Engineer: The target is acyl carrier protein from Enterobacterales: MVDKIEARIFELVAPYNGRSWLTFKKPILTGDSSLNHTMKMDEQEAMDLLDEIFTEFHLEHDALDFSTYFPGSKTQSKPLTINMLIESAKAGRWLY

The starting nanobody is: EVQLVESGGGLVQAGGSLRLSCVASGITISDLRLAWYRQPPGNERDWVATIFDDDTYYADSVKGRFTVSRDNAKNTLYLQMNSLEPEDTATYYCWDKENNIWGQGTLVTVSS

Predicted structure:
């Protein structure tokens, strides 16, 4: 059966796929794809998408530490994957 | 006033089964997003399972062993736990996401 939460999150993420001018082809997104490493979203795009997802699934917006994933310096960042969003939406709380 | 009251916890041997109940009062559960969480001794609360409408979702650690269900006529949420392991030992809570209401919890102890 179609997982409705998974499907909705991919639907919300899809408009941000392939916005990089460096990409000749849109990557096929999976749950292991990440907003910051696979899709290389900029900070404003990521904030907009996260706000939309957290609003729709009633997740507490300040539960996610944005600088962990988009640190603003040359520091390594943890991947923010689509599965993390899906699992948190299913749980009703940010799990990570 | 909205209340959730869990019951059905207890001591069970590894490999055994147990069914938890969460009875709601002051609210009708039929369209709510309801979840089970558990808190192992000395640890944080972990998500276990969610039911929304007829869709069910499970944490990987319980998938295939636990089943969440709802009986709207009894205004009760259930968690059927099969193939229990010592790592399932925890206080189990039901949660109404819409109203942000938790039950008081029911202790499940799985002995080896």
């Amino acid at each position: 059966m179609v997982d409705k939460i998974e499907a909705r999150i991919f639907e919300l993420v899809a408009p941000y796929n392939g916005r990089s001018w460096l990409t000749f082809k849109k990557p096929i997104l999976t749950g292991d794809s990440s907003l910051n490493h696979t899709m290389k979203m900029d900070e404003q795009e990521a904030m907009d998408l996260l706000d939309e997802i957290f609003t729709e699934f009633h997740l507490e917006h300040d539960a996610l530490d944005f600088s962990t994933y988009f640190p603003g310096s040359k520091t390594q960042s943890k991947p923010l994957t689509i599965n993390m969003l899906i699992e948190s939406a299913k749980a009703g709380r940010w799990l990570y | 006033e909205v209340q959730l009251v869990e019951s059905g916890g207890g001591l069970v041997q590894a490999g055994g089964s147990l069914r938890l109940s969460c009875v709601a009062s002051g609210i009708t559960i039929s369209d709510l997003r309801l979840a089970w969480y558990r808190q192992p001794p000395g640890n944080e609360r972990d998500w276990v399972a969610t039911i929304f409408d007829d869709d069910t979702y499970y944490a990987d650690s319980v998938k295939g062993r636990f089943t969440v269900s709802r009986d709207n006529a009894k205004n009760t949420l259930y968690l059927q736990m099969n193939s229990l392991e010592p790592e399932d030992t925890a206080t189990y809570y039901c949660w109404d996401k819409e109203n942000n209401i938790w039950g008081q919890g029911t202790l499940v102890t799985v002995s080896s």

How does it sit?

Analyst: It has no reliably placed binding mode. Every structure and effect here is computed, and none is measured. Numbering runs sequentially along each chain.

Engineer: Tell me what p.Thr50Val + p.Tyr57Lys, both in the nanobody's CDR2, does to affinity.

Analyst: It lowers predicted affinity. One change removes a hydroxyl and the other trades a ring for a positive charge, but neither design docks convincingly, so contacts can't explain it.

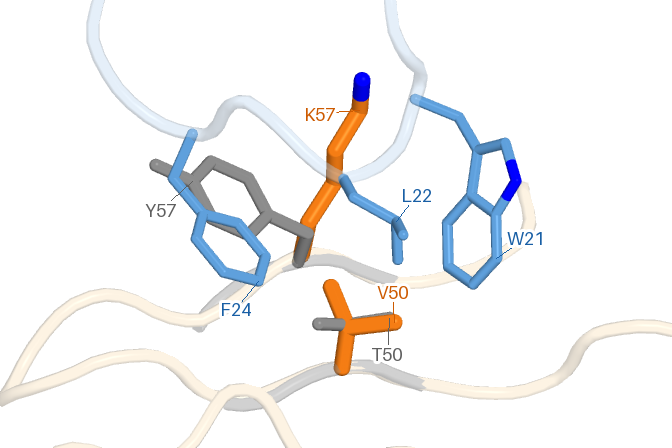
Changes p.Thr50Val + p.Tyr57Lys near target Trp21, Leu22 and Phe24, with the old binder overlaid on the new pose; old side chains are gray, new ones orange and target residues blue. Here and below, any dashes link polar atoms that lie close in one sampled model; some don't hold up in repeat predictions, and the text doesn't count them.

Engineer: Is p.Tyr57Gln + p.Asn100Leu a gain-of-affinity pair?

Analyst: No, modelled affinity falls. A polar amide in CDR2 and a hydrophobic side chain in CDR3 leave the placement unresolved.

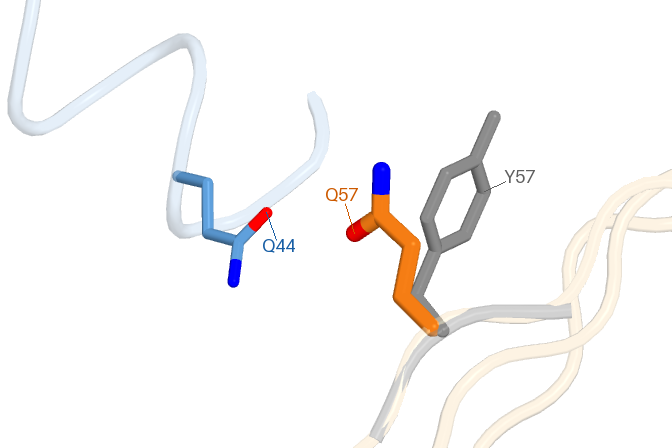
Change p.Tyr57Gln near target Gln44, with the old binder overlaid.

Engineer: Is p.Tyr57Thr + p.Asn100His expected to be affinity-enhancing or affinity-reducing?

Analyst: Expected to be reducing. Position 57 shrinks and position 100 gains a ring, again with no dependable contacts to interpret.

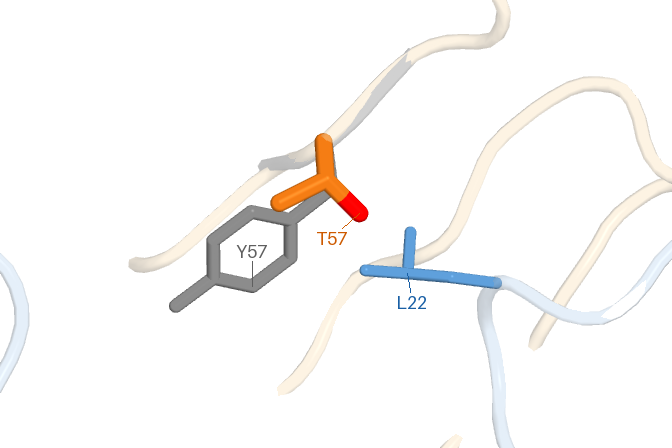
Change p.Tyr57Thr near target Leu22, with the old binder overlaid.

Engineer: What does p.Thr50Ala + p.Lys97Asn do?

Analyst: It lowers computed affinity. CDR2 loses a hydroxyl and CDR3 a charge, and docking stays uncertain. The starting design remains the running best.

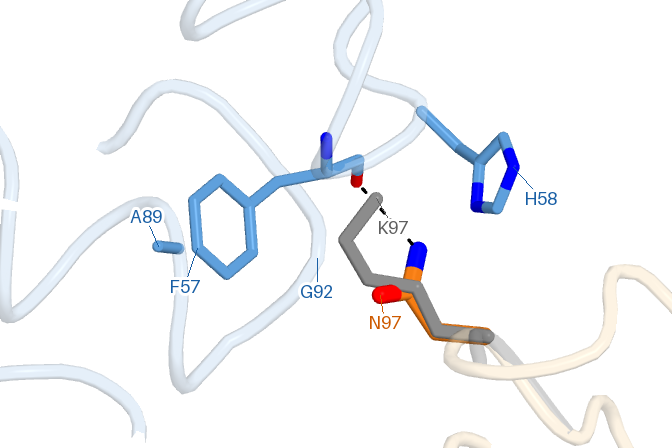
Change p.Lys97Asn near target Phe57, His58 and Gly92, with the old binder overlaid.

Engineer: Is p.Arg33Met, in CDR1, a gain-of-affinity substitution?

Analyst: Yes, predicted affinity improves, and a defined pose appears. Met33 rests against the target's Gly92, in a loop just past a helix. Glycine leaves its backbone exposed, and an uncharged chain probably covers that more comfortably than arginine. This becomes the running best.

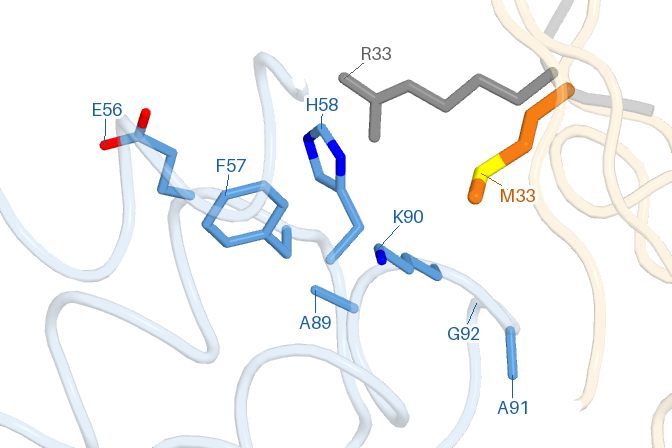
Change p.Arg33Met beside target Lys90, Ala91 and Gly92.

Engineer: Would p.Thr50Ile enhance or reduce affinity?

Analyst: It is expected to reduce it sharply. In the running best, Thr50 hydrogen-bonds to the backbone of the target's Lys90. Isoleucine is bulkier and has no hydroxyl, either of which could explain why the pose is no longer credible.

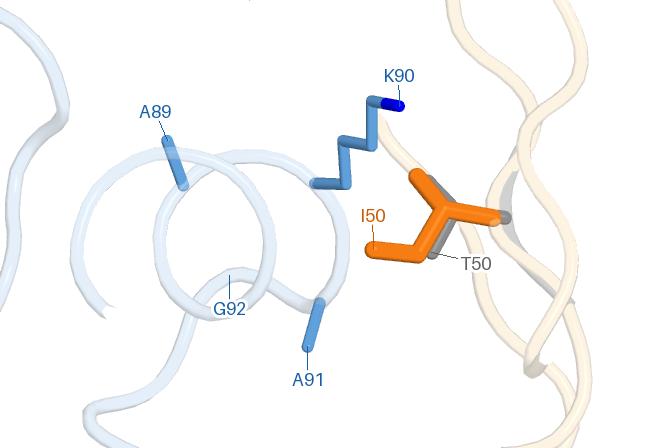
Change p.Thr50Ile overlaid on the earlier pose, near target Lys90 and Ala91.

Engineer: Tell me what p.Asp55Phe + p.Tyr57Leu does.

Analyst: It greatly lowers predicted affinity. In CDR2, Asp55 forms a salt bridge with the target's Lys4, while Tyr57 lies against its Ile5 and Lys90. The pair removes both the acid and the ring, and docking becomes uncertain. Their shares can't be separated.

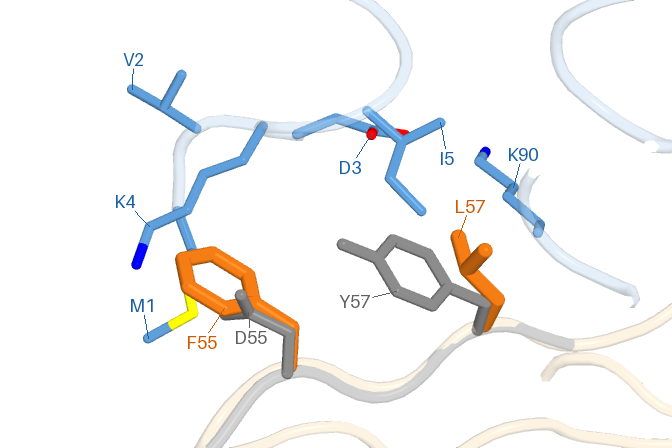
Changes p.Asp55Phe + p.Tyr57Leu overlaid on the earlier pose, near target Lys4, Ile5 and Lys90.

Engineer: Does p.Met33Trp + p.Thr50Ile gain affinity?

Analyst: No, modelled affinity drops steeply, with no settled pose. Tryptophan brings much more bulk to the position facing the target's Gly92, but p.Thr50Ile is very damaging alone, so this says little about tryptophan.

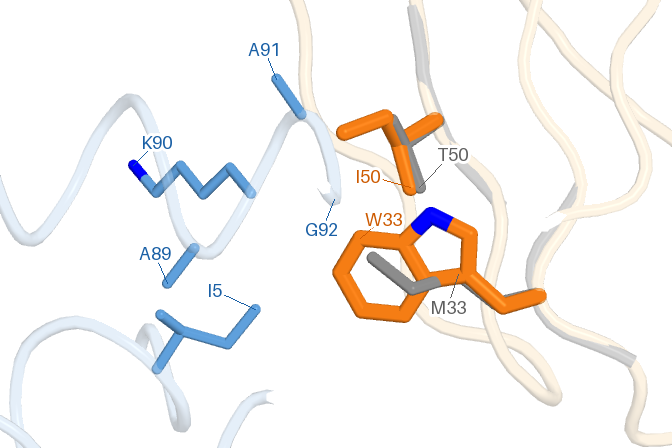
Changes p.Met33Trp + p.Thr50Ile overlaid on the earlier pose, near target Lys90, Ala91 and Gly92.

Engineer: Is p.Trp95Gly + p.Lys97Phe, in CDR3, enhancing or reducing?

Analyst: Expected to be strongly reducing. Trp95 covers the target's Gly92 and Arg93, and Lys97 touches its His58 and Gly92, hydrogen-bonding to both backbones. Glycine gives up the broad ring, and phenylalanine's side chain can't donate hydrogen bonds. Either could account for the loss of a clear pose.

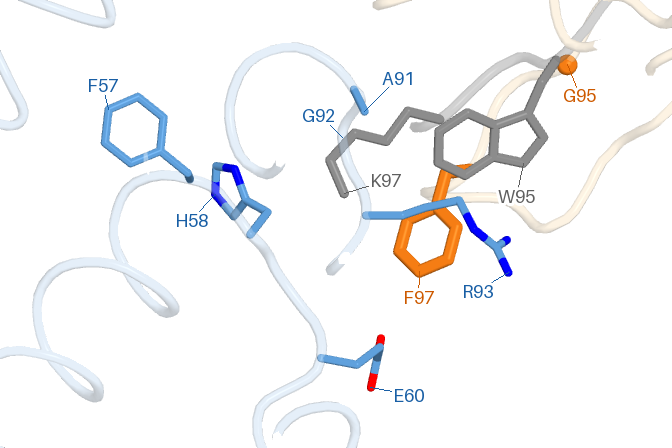
Changes p.Trp95Gly + p.Lys97Phe overlaid on the earlier pose, near target His58, Gly92 and Arg93.

Engineer: What does p.Tyr57Val do to affinity?

Analyst: It lowers it greatly in the prediction, and the placement becomes unreliable. Valine is hydrophobic but short, so it probably can't span the target's Ile5 and the hydrocarbon stem of Lys90 as tyrosine does. This step shows that Tyr57 matters on its own.

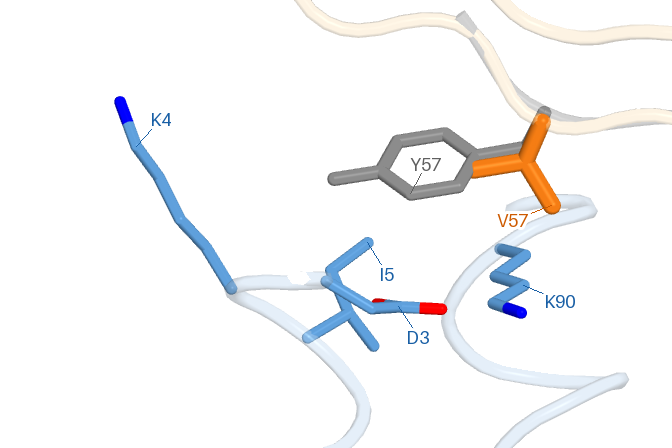
Change p.Tyr57Val overlaid on the earlier pose, near target Ile5 and Lys90.

Engineer: Is p.Met33Val + p.Asp55Glu a gain?

Analyst: No, computed affinity falls a long way, and the docking loses definition. Valine may not reach the target's Gly92, while glutamate keeps the charge but could shift the salt bridge to its Lys4. Neither change is isolated.

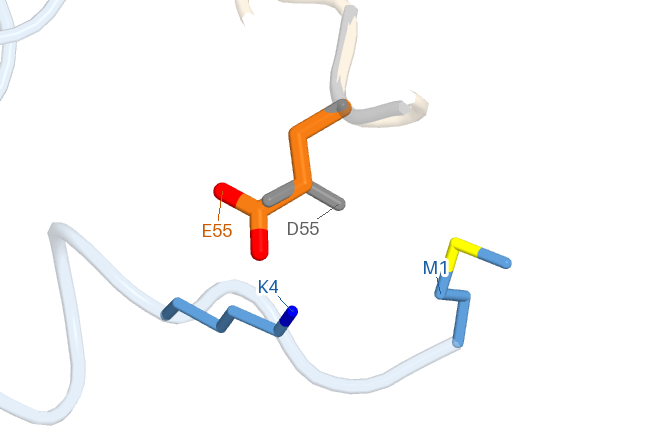
Change p.Asp55Glu overlaid on the earlier pose, near target Met1 and Lys4.

Engineer: Which way is p.Thr50Val + p.Tyr57Gly expected to move affinity?

Analyst: Far downward, with no trustworthy pose. Valine keeps threonine's shape without the hydroxyl that bonds to the target's Lys90, and glycine removes the ring beside its Ile5. Losing that ring may be enough by itself.

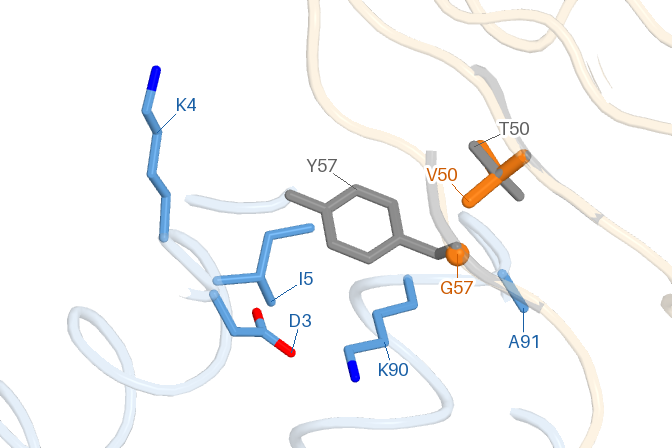
Changes p.Thr50Val + p.Tyr57Gly overlaid on the earlier pose, near target Ile5 and Lys90.

Engineer: Tell me what p.Met33Thr does.

Analyst: It lowers predicted affinity severely. Methionine's contact with the target's Gly92 gives way to an uncertain placement. Threonine is uncharged too, so removing arginine isn't sufficient. The position seems to need nonpolar reach.

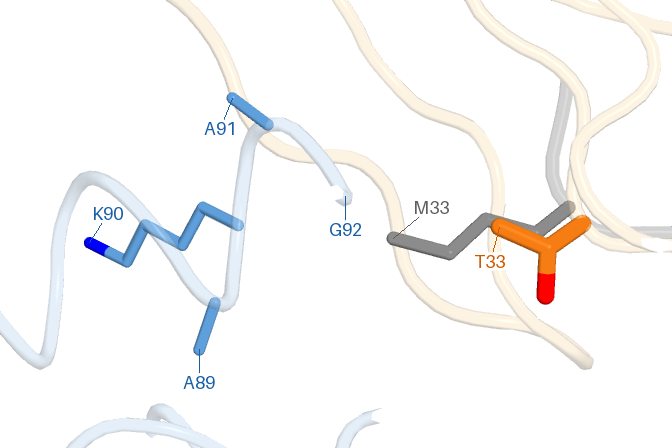
Change p.Met33Thr near target Ala91 and Gly92.

Engineer: Does p.Asp55Tyr + p.Tyr57Lys gain affinity?

Analyst: No, modelled affinity is much reduced, and no firm pose remains. The acid paired with the target's Lys4 is gone, and a positive charge replaces the ring beside its Lys90, so repulsion may add to the lost packing. The running best still carries only p.Arg33Met.

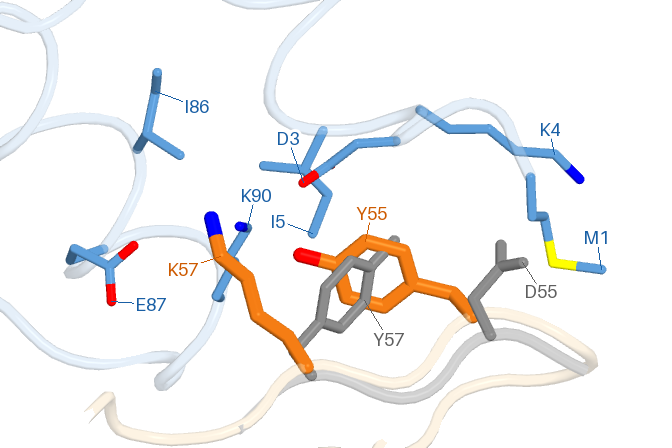
Changes p.Asp55Tyr + p.Tyr57Lys overlaid on the earlier pose, near target Lys4, Ile5 and Lys90.

Engineer: Is p.Asp31Gly + p.Asn100Asp expected to be enhancing or reducing?

Analyst: Expected to be enhancing. Position 31, in CDR1, makes no consistent contact before or after. Asn100 makes none either, whereas Asp100 just grazes the target's Arg93. Opposite charges may help, but so faint a contact explains little, and neither change is tested alone. Both join the running best.

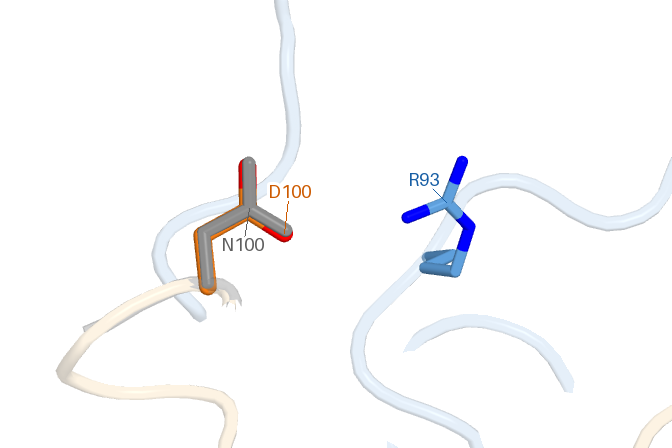
Change p.Asn100Asp near target Arg93.

Engineer: What does p.Met33Phe + p.Phe52Arg do to affinity?

Analyst: It raises predicted affinity. Phe33 keeps the contact with the target's Gly92 and adds Ala91, plausibly because a flat ring suits these small residues. Position 52, in CDR2, has no lasting contact as either residue, though the credit can't be divided. The gain comes despite binder Lys97 losing its hydrogen bond to Gly92, and framework Lys63 coming near the target's like-charged Lys90. Both changes are kept.

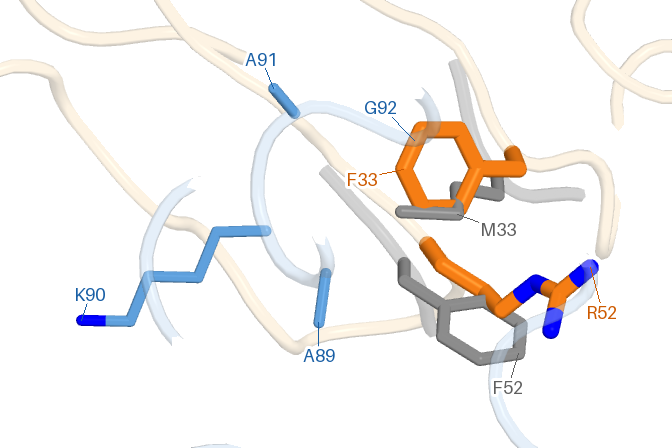
Changes p.Met33Phe + p.Phe52Arg, with target Lys90, Ala91 and Gly92.

Engineer: Which design is best overall?

Analyst: This one, with p.Asp31Gly + p.Arg33Phe + p.Phe52Arg + p.Asn100Asp relative to the start: EVQLVESGGGLVQAGGSLRLSCVASGITISGLFLAWYRQPPGNERDWVATIRDDDTYYADSVKGRFTVSRDNAKNTLYLQMNSLEPEDTATYYCWDKENDIWGQGTLVTVSS

Its predicted binding is far better than the starting design's, though the modelled interface carries only moderate confidence.

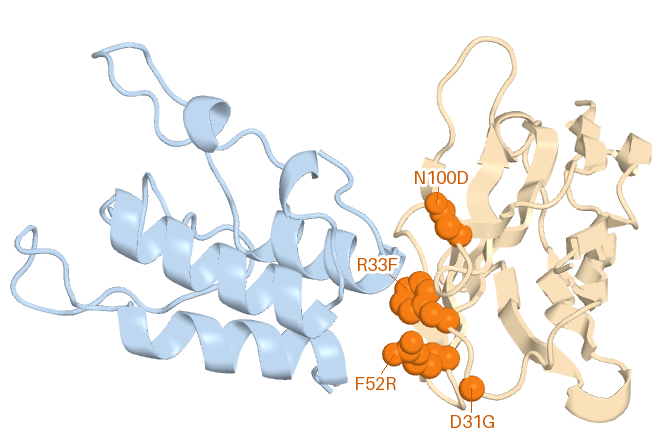
The final complex, with the target pale blue, the binder pale orange and side chains that differ from the start as orange spheres.

Engineer: What does this target want from a binder?

Analyst: The predictions favor covering the target from Lys90 to Arg93 with nonpolar surface while hydrogen-bonding to its backbone. That means methionine or phenylalanine at binder position 33, Thr50's hydroxyl at the target's Lys90, and Tyr57's ring across its Ile5 and Lys90.

They also favor keeping Asp55 paired with the target's Lys4, Trp95 over its Gly92 and Arg93, and Lys97 bonded to its His58 backbone, although these are changed only in pairs. Two framework residues contribute but are never varied: Tyr37 bonds to the target's Ala91 backbone and touches Arg93, and Trp47 lies against its Lys90, Ala91 and Leu95.

The predictions argue against arginine or a short polar side chain at 33, replacing the hydroxyl at 50 with hydrophobic bulk, and giving up the ring at 57.